Mini-ribonuclease 3 from Erysipelotrichales poses a problem of mixed chemistry. Its largely helical site sets aliphatic and aromatic side chains beside charged ones, so a binder must cover oily surface while leaving the charges paired or in water. The binder here is a nanobody.

Target sequence: MRPELINASVLAYLGDSIFEVLVRDYLVKESGFVKPNDLQREAVKYVSASSHAAFMHDMLDEEFFSADEVGTYKRGRNTKGSKNESLDHMHSTGFEAVIGTLYLEENFDRIKVIFERYKQYINNK

Starting nanobody: EVQLVESGGGLVQPGGSLRLSCAASGRTYLILSLAWYRQAPGKGRELVAGITFLGDTKYADSVKGRFTISRDNAKNTLYLQMNSLRPEDTAVYYCVAQMLNPGGTLSHREEDFDYWGQGTLVTVSS

Predicted complex (target, then binder):
């Protein structure tokens, strides 16, 4: 697959799915929560647009992402959304495009690095 | 869609070894997890071993230390190396694939696998 030829909203669609699988798998295996409602409430901390946006803001300040990843983020952030799309949702789409791109490139090691940093970020806030 | 074709089954003496292969074709970039299930005559299907796209593995207790699952992403091929085979390992072995699904997890439950191969028979007999 050549992610640079793929619409960034499609990359974000893929990345959203991959990231949610990682979050759900982590919470089921590691959180200690057993009730579906508790797992669902905990998952919101990880998959919400506001959490994605906060993470991106701080990690860009820390220069955590490569130049290529920043470029992909900007492509996703700048896609046209609904007329009522929030700034958080725009940034979340950018984050998800990075994940989708890395997945299509089969760069699973980098996805693991990002997810580990993300878990640390969410758990320290 | 994805197609899964198993090979490598056969008749082997107790204590022997076999290597099963599973060739995946089609939309293989959407596969999140591959696994081996087996079904002995008159029994239900059970997980033997699974491997996720991240490389995490899981084994049934009955095969730990004897079986090794691996995958070659460049060839889209899943392997099961089976050593120290026992008569109770006699079964049809199925290659199974879990596809990317919204809201899914990386679990290895039978209902989480979307595609099943036709199976390859392994018979362990003296």
């Amino acid at each position: 697959m050549r992610p640079e030829l793929i619409n960034a909203s499609v990359l974000a669609y893929l990345g959203d799915s991959i990231f949610e699988v990682l979050v759900r798998d982590y919470l089921v295996k590691e959180s200690g929560f057993v009730k579906p409602n508790d797992l669902q409430r905990e998952a919101v901390k990880y998959v919400s647009a506001s959490s994605h946006a906060a993470f991106m803001h701080d990690m860009l300040d820390e220069e955590f992402f490569s130049a290529d990843e920043v470029g992909t983020y900007k492509r996703g952030r700048n896609t046209k959304g609904s007329k009522n799309e929030s700034l958080d949702h725009m940034h979340s789409t950018g984050f998800e495009a990075v994940i989708g791109t890395l997945y299509l490139e089969e760069n699973f090691d980098r996805i693991k690095v990002i997810f580990e940093r993300y878990k640390q970020y969410i758990n320290n806030k | 869609e994805v197609q899964l074709v198993e090979s490598g089954g056969g008749l082997v003496q107790p204590g022997g070894s076999l290597r099963l292969s599973c060739a995946a074709s089609g939309r293989t970039y959407l596969i999140l997890s591959l696994a081996w299930y087996r079904q002995a005559p008159g029994k239900g299907r059970e997980l033997v071993a699974g491997i996720t796209f991240l490389g995490d593995t899981k084994y049934a207790d009955s095969v730990k230390g004897r079986f090794t699952i691996s995958r070659d992403n460049a060839k889209n091929t899943l392997y099961l190396q089976m050593n120290s085979l026992r008569p109770e390992d006699t079964a049809v072995y199925y290659c199974v694939a879990q596809m990317l699904n919204p809201g899914g997890t990386l679990s290895h439950r039978e209902e989480d696998f979307d595609y099943w191969g036709q199976g390859t028979l392994v018979t362990v007999s003296s």

Nothing here is measured: all structures and effects on binding are a model's predictions. Each candidate makes substitutions in the parent, the best nanobody so far, and replaces it only if predicted to bind better. CDR1, CDR2 and CDR3 are the nanobody's binding loops.

## Candidate 1

Leucine 32 to histidine, phenylalanine 53 to leucine and leucine 100 to tryptophan span all three loops. Leu32 rests on target Val21 and Tyr103, Phe53 on target Leu22, Tyr103 and Phe108, and Leu100 on target Ser17 and Ile18. Do these substitutions compromise binding?

Prediction: Yes, severely. No reliable complex emerges. Added polarity at 32, a lost ring at 53 or crowding at 100 could each be responsible.

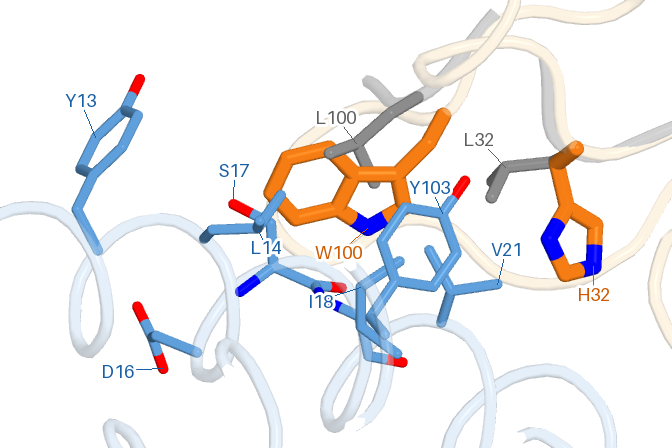
Leucine 100 to tryptophan and leucine 32 to histidine on the parent's pose, with old side chains gray, new ones orange, and target residues, including Ile18, Val21 and Tyr103, blue. The close-ups each come from a single predicted structure, whose polar contacts are dashed; the text counts only contacts that most of the models share.

## Candidate 2

Phenylalanine 53 to tyrosine alters the ring against target Leu22, Tyr103 and Phe108, while proline 102 to aspartate replaces a residue grazing target Ser17. What's the verdict?

Prediction: Unfavourable, with much weaker binding and an uncertain pose. Burying a hydroxyl may be costly, or CDR3 may miss proline's stiffness.

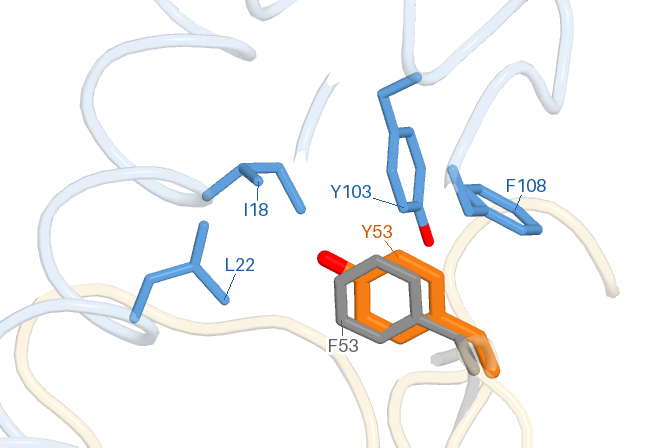
Phenylalanine 53 to tyrosine on the parent's pose, beside target Leu22, Tyr103 and Phe108.

## Candidate 3

Glutamine 98 to glycine removes a CDR3 side chain with no lasting target contact. Is this an improvement or a regression?

Prediction: A large regression. The nanobody cannot be placed with confidence. Contacts do not explain this, though glycine may loosen the loop in this particular sequence.

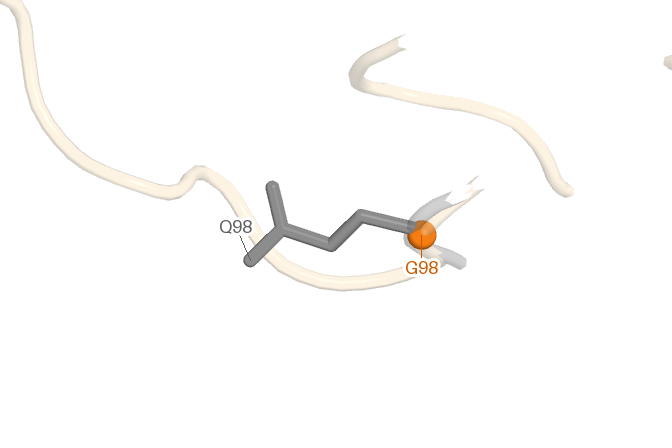
Glutamine 98 to glycine on the parent's pose, with no target residue nearby.

## Candidate 4

Phenylalanine 53 to tyrosine comes with leucine 54 to valine and glycine 103 to tyrosine. Phe53 covers target Leu22, Tyr103 and Phe108, Leu54 leans on target Lys112, and Gly103 brushes target Glu20 and Arg24. Is binding compromised?

Prediction: Yes, greatly, and no dependable pose results. Both candidates with tyrosine at 53 fare badly, which casts suspicion on its hydroxyl, although neither isolates it.

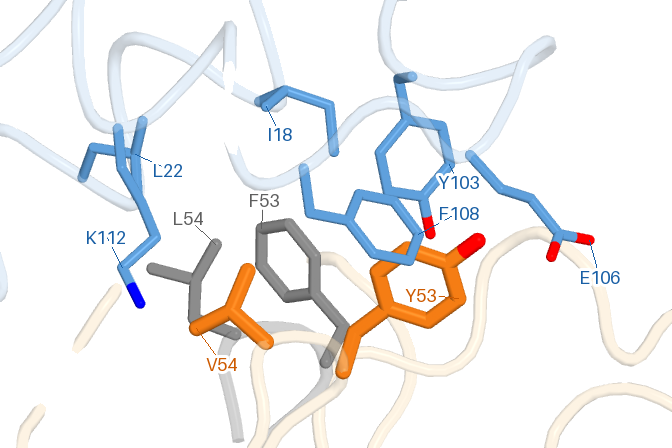
Phenylalanine 53 to tyrosine and leucine 54 to valine on the parent's pose, near target Leu22, Phe108 and Lys112.

## Candidate 5

Asparagine 101 to lysine puts a positive charge where CDR3 lightly touches target Val21. What's the verdict?

Prediction: Favourable, with much stronger binding. Lys101 makes no persistent target contact, so the contacts leave the gain unexplained. This candidate becomes the parent.

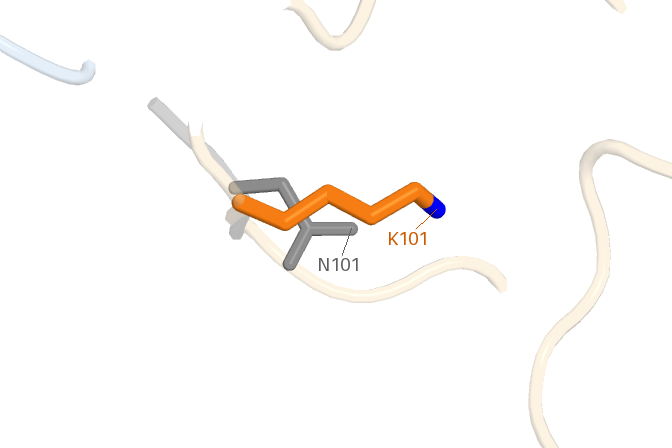
Asparagine 101 to lysine, with no target residue close enough to draw.

## Candidate 6

The substitutions are tyrosine 29 to serine, threonine 105 to glycine and arginine 109 to alanine. Tyr29 lies against target Met1 and forms a backbone hydrogen bond with target Tyr103, Thr105 meets target Arg24, and Arg109 has no regular target partner. Improvement or regression?

Prediction: A regression. Ser29 keeps the hydrogen bond but loses target Met1, Gly105 only skims target Val21, and Ala109 stays unengaged. Lost packing or a looser CDR3 may be the cost.

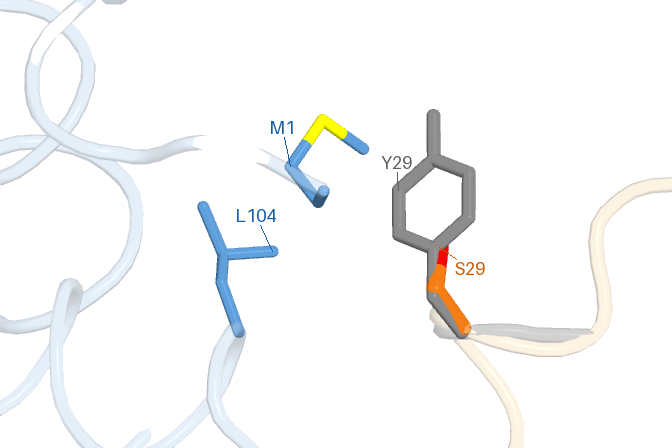
Tyrosine 29 to serine, beside target Met1 and Leu104.

## Candidate 7

Phenylalanine 53 to tryptophan enlarges the ring on target Leu22, Tyr103 and Phe108. Glycine 103 to aspartate and threonine 105 to tyrosine replace residues that respectively graze and press against target Arg24. Does this compromise binding?

Prediction: Yes, heavily, leaving the binding geometry in doubt. Aspartate could in principle pair with arginine, but the larger rings may not fit, or the loop may need its glycine.

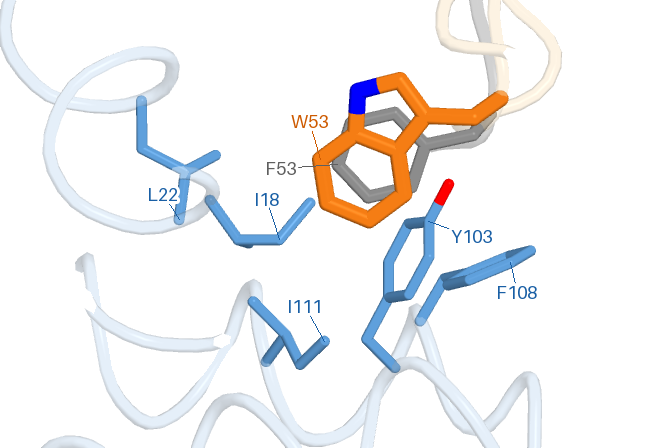
Phenylalanine 53 to tryptophan, among target Leu22, Tyr103 and Phe108.

## Candidate 8

Tyrosine 29 to arginine joins leucine 54 to aspartate and leucine 100 to isoleucine. Tyr29 contacts target Met1 and Tyr103, Leu54 target Leu22 and Lys112, and Leu100 target Ser17 and Ile18. What's the verdict?

Prediction: Unfavourable, with far weaker binding and no trustworthy pose. New charges beside nonpolar surface are a plausible cause, as is the altered branching at 100.

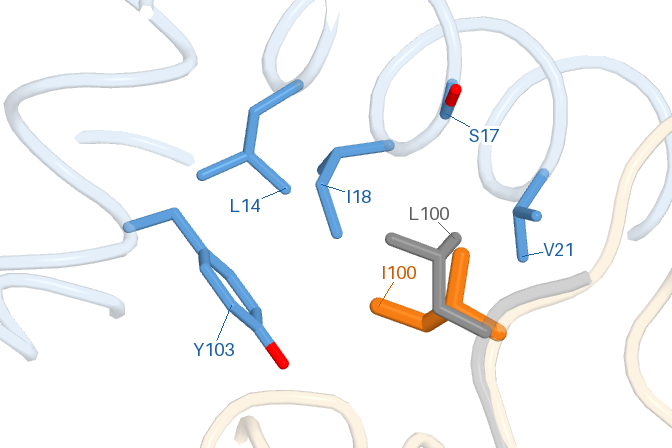
Leucine 100 to isoleucine on the parent's pose, near target Ser17 and Ile18.

## Candidate 9

Leucine 32 to tyrosine changes the CDR1 residue nestled against target Val21 and Tyr103. Is it an improvement or a regression over the parent?

Prediction: A large regression, with no settled pose. The space probably suits a compact aliphatic group better than a polar ring, which also fits the histidine in candidate 1.

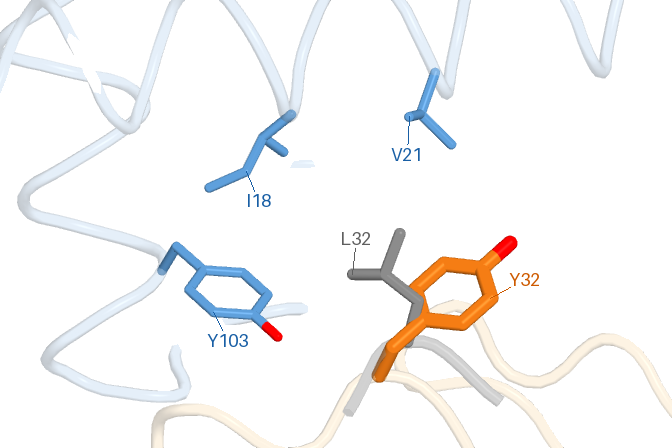
Leucine 32 to tyrosine, beside target Ile18, Val21 and Tyr103.

## Candidate 10

Leucine 54 to valine shortens a side chain touching target Leu22 and Lys112, and leucine 106 to phenylalanine enlarges one touching target Val21 and Asp25. Does binding suffer?

Prediction: Yes, badly. The model finds no convincing complex. Both replacements are hydrophobic, so shape at one or both positions is the likely problem.

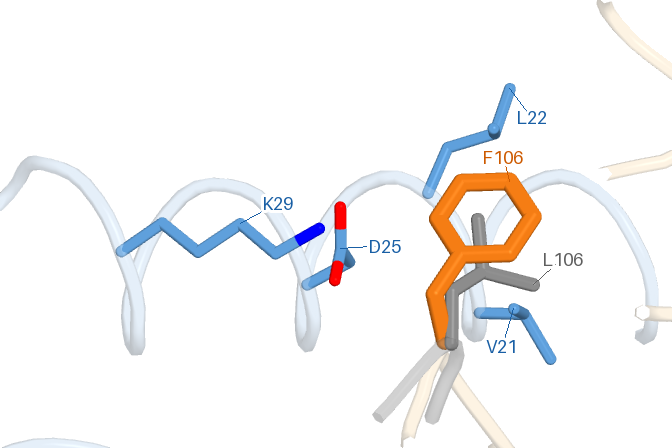
Leucine 106 to phenylalanine on the parent's pose, near target Val21, Leu22 and Asp25.

## Candidate 11

Leucine 30 to glutamate and glycine 104 to glutamate add negative charges. Leu30 just reaches target Tyr103, and Gly104 brushes target Val21 and Arg24. What's the verdict?

Prediction: Strongly unfavourable, and placement becomes unreliable. These marginal positions may lack the room or the water that a glutamate needs.

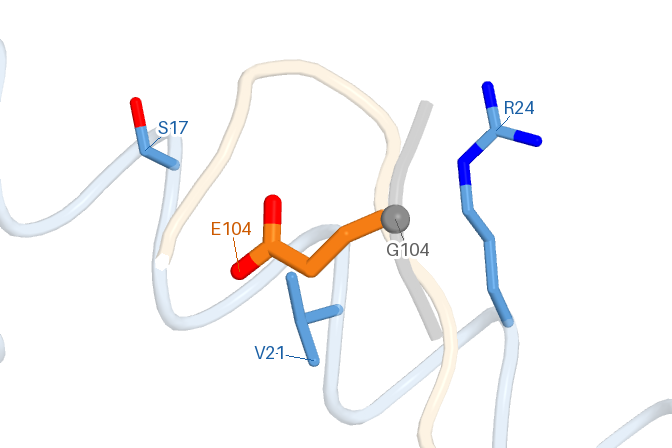
Glycine 104 to glutamate on the parent's pose, near target Ser17, Val21 and Arg24.

## Candidate 12

Lysine 58 to glutamate and arginine 109 to alanine replace positive residues in CDR2 and CDR3, neither in sustained contact with the target. Improvement or regression?

Prediction: An improvement. Neither new residue engages the target, so contacts offer no explanation, although the lower net charge may help. Both substitutions join Lys101 in the parent.

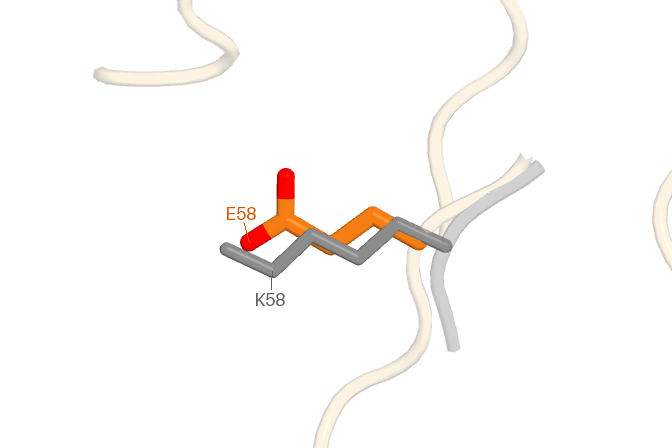
Lysine 58 to glutamate, with no target residue nearby.

## Candidate 13

This candidate combines serine 33 to alanine, threonine 105 to valine and histidine 108 to valine. Only Thr105 has a steady partner, target Arg24. Is binding compromised?

Prediction: Yes, it is weaker. Val105 still meets target Arg24, Tyr29 gains target Leu104, and binder Ile31 gains a backbone hydrogen bond to target Tyr103. However, binder Phe53 loses target Leu22, suggesting an unhelpful shift that cannot be assigned to any one substitution.

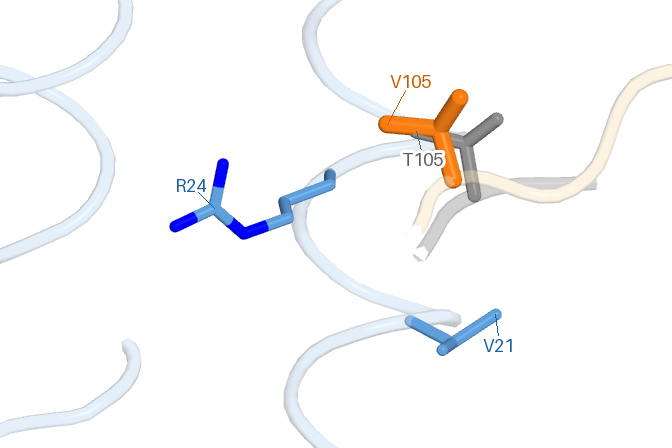
Threonine 105 to valine, beside target Val21 and Arg24.

## Candidate 14

Leucine 106 to isoleucine moves the branch point of a side chain lying on target Val21 and Asp25. What's the verdict?

Prediction: Unfavourable, with much weaker binding. Ile106 keeps the same partners, and binder Tyr29 and Ile31 gain the contacts seen in candidate 13, so the contacts do not account for the loss. Branching next to the backbone may strain the loop.

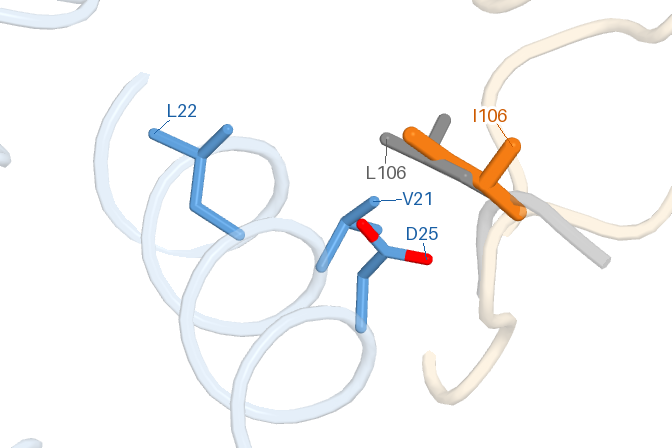
Leucine 106 to isoleucine, against target Val21, Leu22 and Asp25.

## Candidate 15

Glycine 103 to alanine adds a methyl group where CDR3 grazes target Arg24. Is this an improvement or a regression?

Prediction: A large regression. Ala103 still grazes that arginine, but binder Thr105 no longer rests on it. Glycine probably permits a backbone turn that holds its neighbours in place.

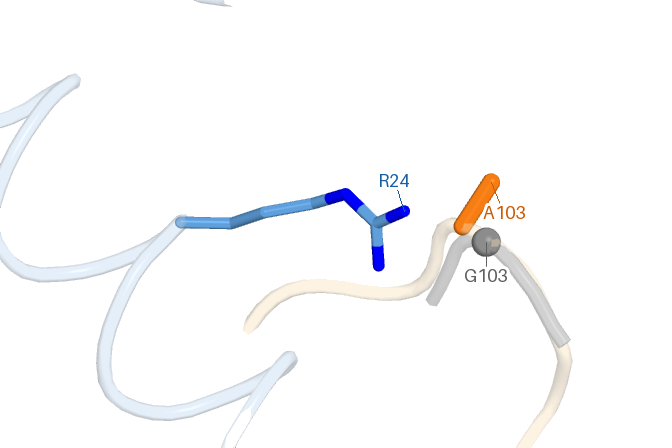
Glycine 103 to alanine, beside target Arg24.

## Candidate 16

Glutamine 98 to glycine, histidine 108 to valine and phenylalanine 113 to methionine all replace CDR3 residues without stable target contacts. Do they compromise binding?

Prediction: They don't; they strengthen it, and all three pass into the parent. The new residues also lack such contacts, so the effect may run through loop shape. Gly98 alone is very damaging in candidate 3, which suggests that its effect depends on the surrounding sequence.

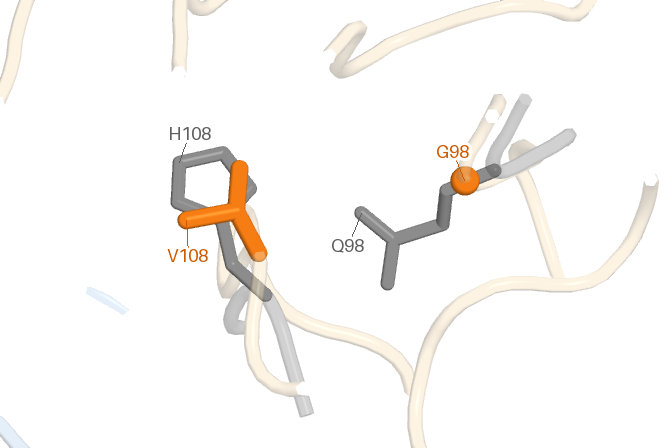
Glutamine 98 to glycine and histidine 108 to valine, with no target residue in range.

## Candidate 17

Tyrosine 29 to serine now comes alone. Tyr29 rests on target Met1 and has a backbone hydrogen bond with target Tyr103. What's the verdict?

Prediction: Neutral. Binding is about unchanged, and the parent stays. Ser29 loses the packing but keeps the hydrogen bond, so the ring seems dispensable. Since the parent also accommodates Ala109, Gly105 becomes the likeliest cause of the loss in candidate 6.

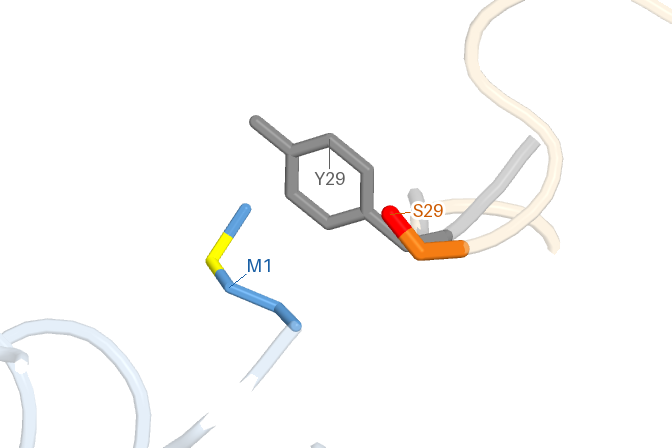
Tyrosine 29 to serine, beside target Met1.

## Candidate 18

Glycine 104 to glutamate is paired with threonine 105 to tyrosine. In this parent, Gly104 makes a backbone hydrogen bond to target Arg24, and Thr105 lies against target Arg24 and Asp25. Improvement or regression?

Prediction: A large regression. Glu104 merely brushes target Val21 and Arg24, and Tyr105 keeps only the arginine. Binder Phe53 loses target Leu22, binder Asp56 its salt bridge to target Lys112, and binder Leu106 its backbone hydrogen bond to target Asp25. Binder Leu54 picks up target Leu22 and a backbone hydrogen bond to target Lys112. The added bulk probably displaces CDR3 and disturbs CDR2 in turn.

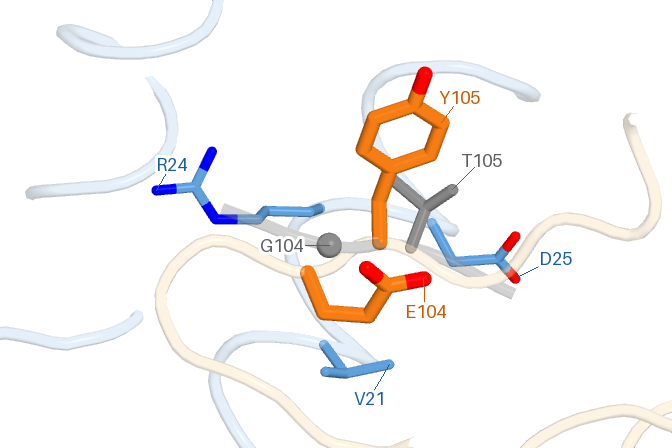
Threonine 105 to tyrosine and glycine 104 to glutamate, near target Val21, Arg24 and Asp25.

## What this target wants

The best design is candidate 16, which has a confidently modelled interface and is predicted to bind far better than the start. It carries Glu58, Gly98, Lys101, Val108, Ala109 and Met113.

Final nanobody: EVQLVESGGGLVQPGGSLRLSCAASGRTYLILSLAWYRQAPGKGRELVAGITFLGDTEYADSVKGRFTISRDNAKNTLYLQMNSLRPEDTAVYYCVAGMLKPGGTLSVAEEDMDYWGQGTLVTVSS

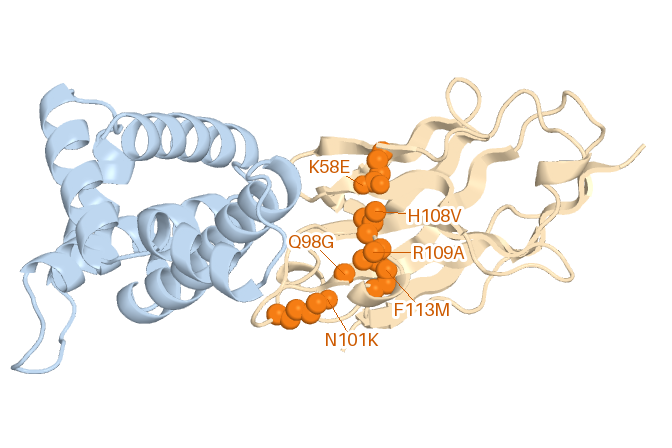
The final complex, with the target pale blue, the binder pale orange and side chains that differ from the start as orange spheres.

The predictions favour a closely fitted hydrophobic centre: binder Leu32 on target Val21 and Tyr103, Phe53 on target Leu22, Tyr103 and Phe108, Leu100 on target Ser17 and Ile18, and Leu106 on target Val21 and Asp25. Single substitutions support leucine at 32 and 106, while the case for Phe53 and Leu100 rests on combined changes.

At the charged edge, they favour small residues and backbone bonding. Binder Gly103 and Gly104 hydrogen-bond to target Arg24, Thr105 fits against target Arg24 and Asp25, and the acidic Asp56 pairs with target Lys112. Binder position 29 accepts tyrosine or serine.

They argue against larger rings, added polarity or altered branching in the centre, and against extra bulk at binder positions 103 to 105. Every predicted gain comes from residues with little or no target contact, so the favoured approach is to preserve the contact surface and vary the loop residues around it, judging each change in its own sequence context.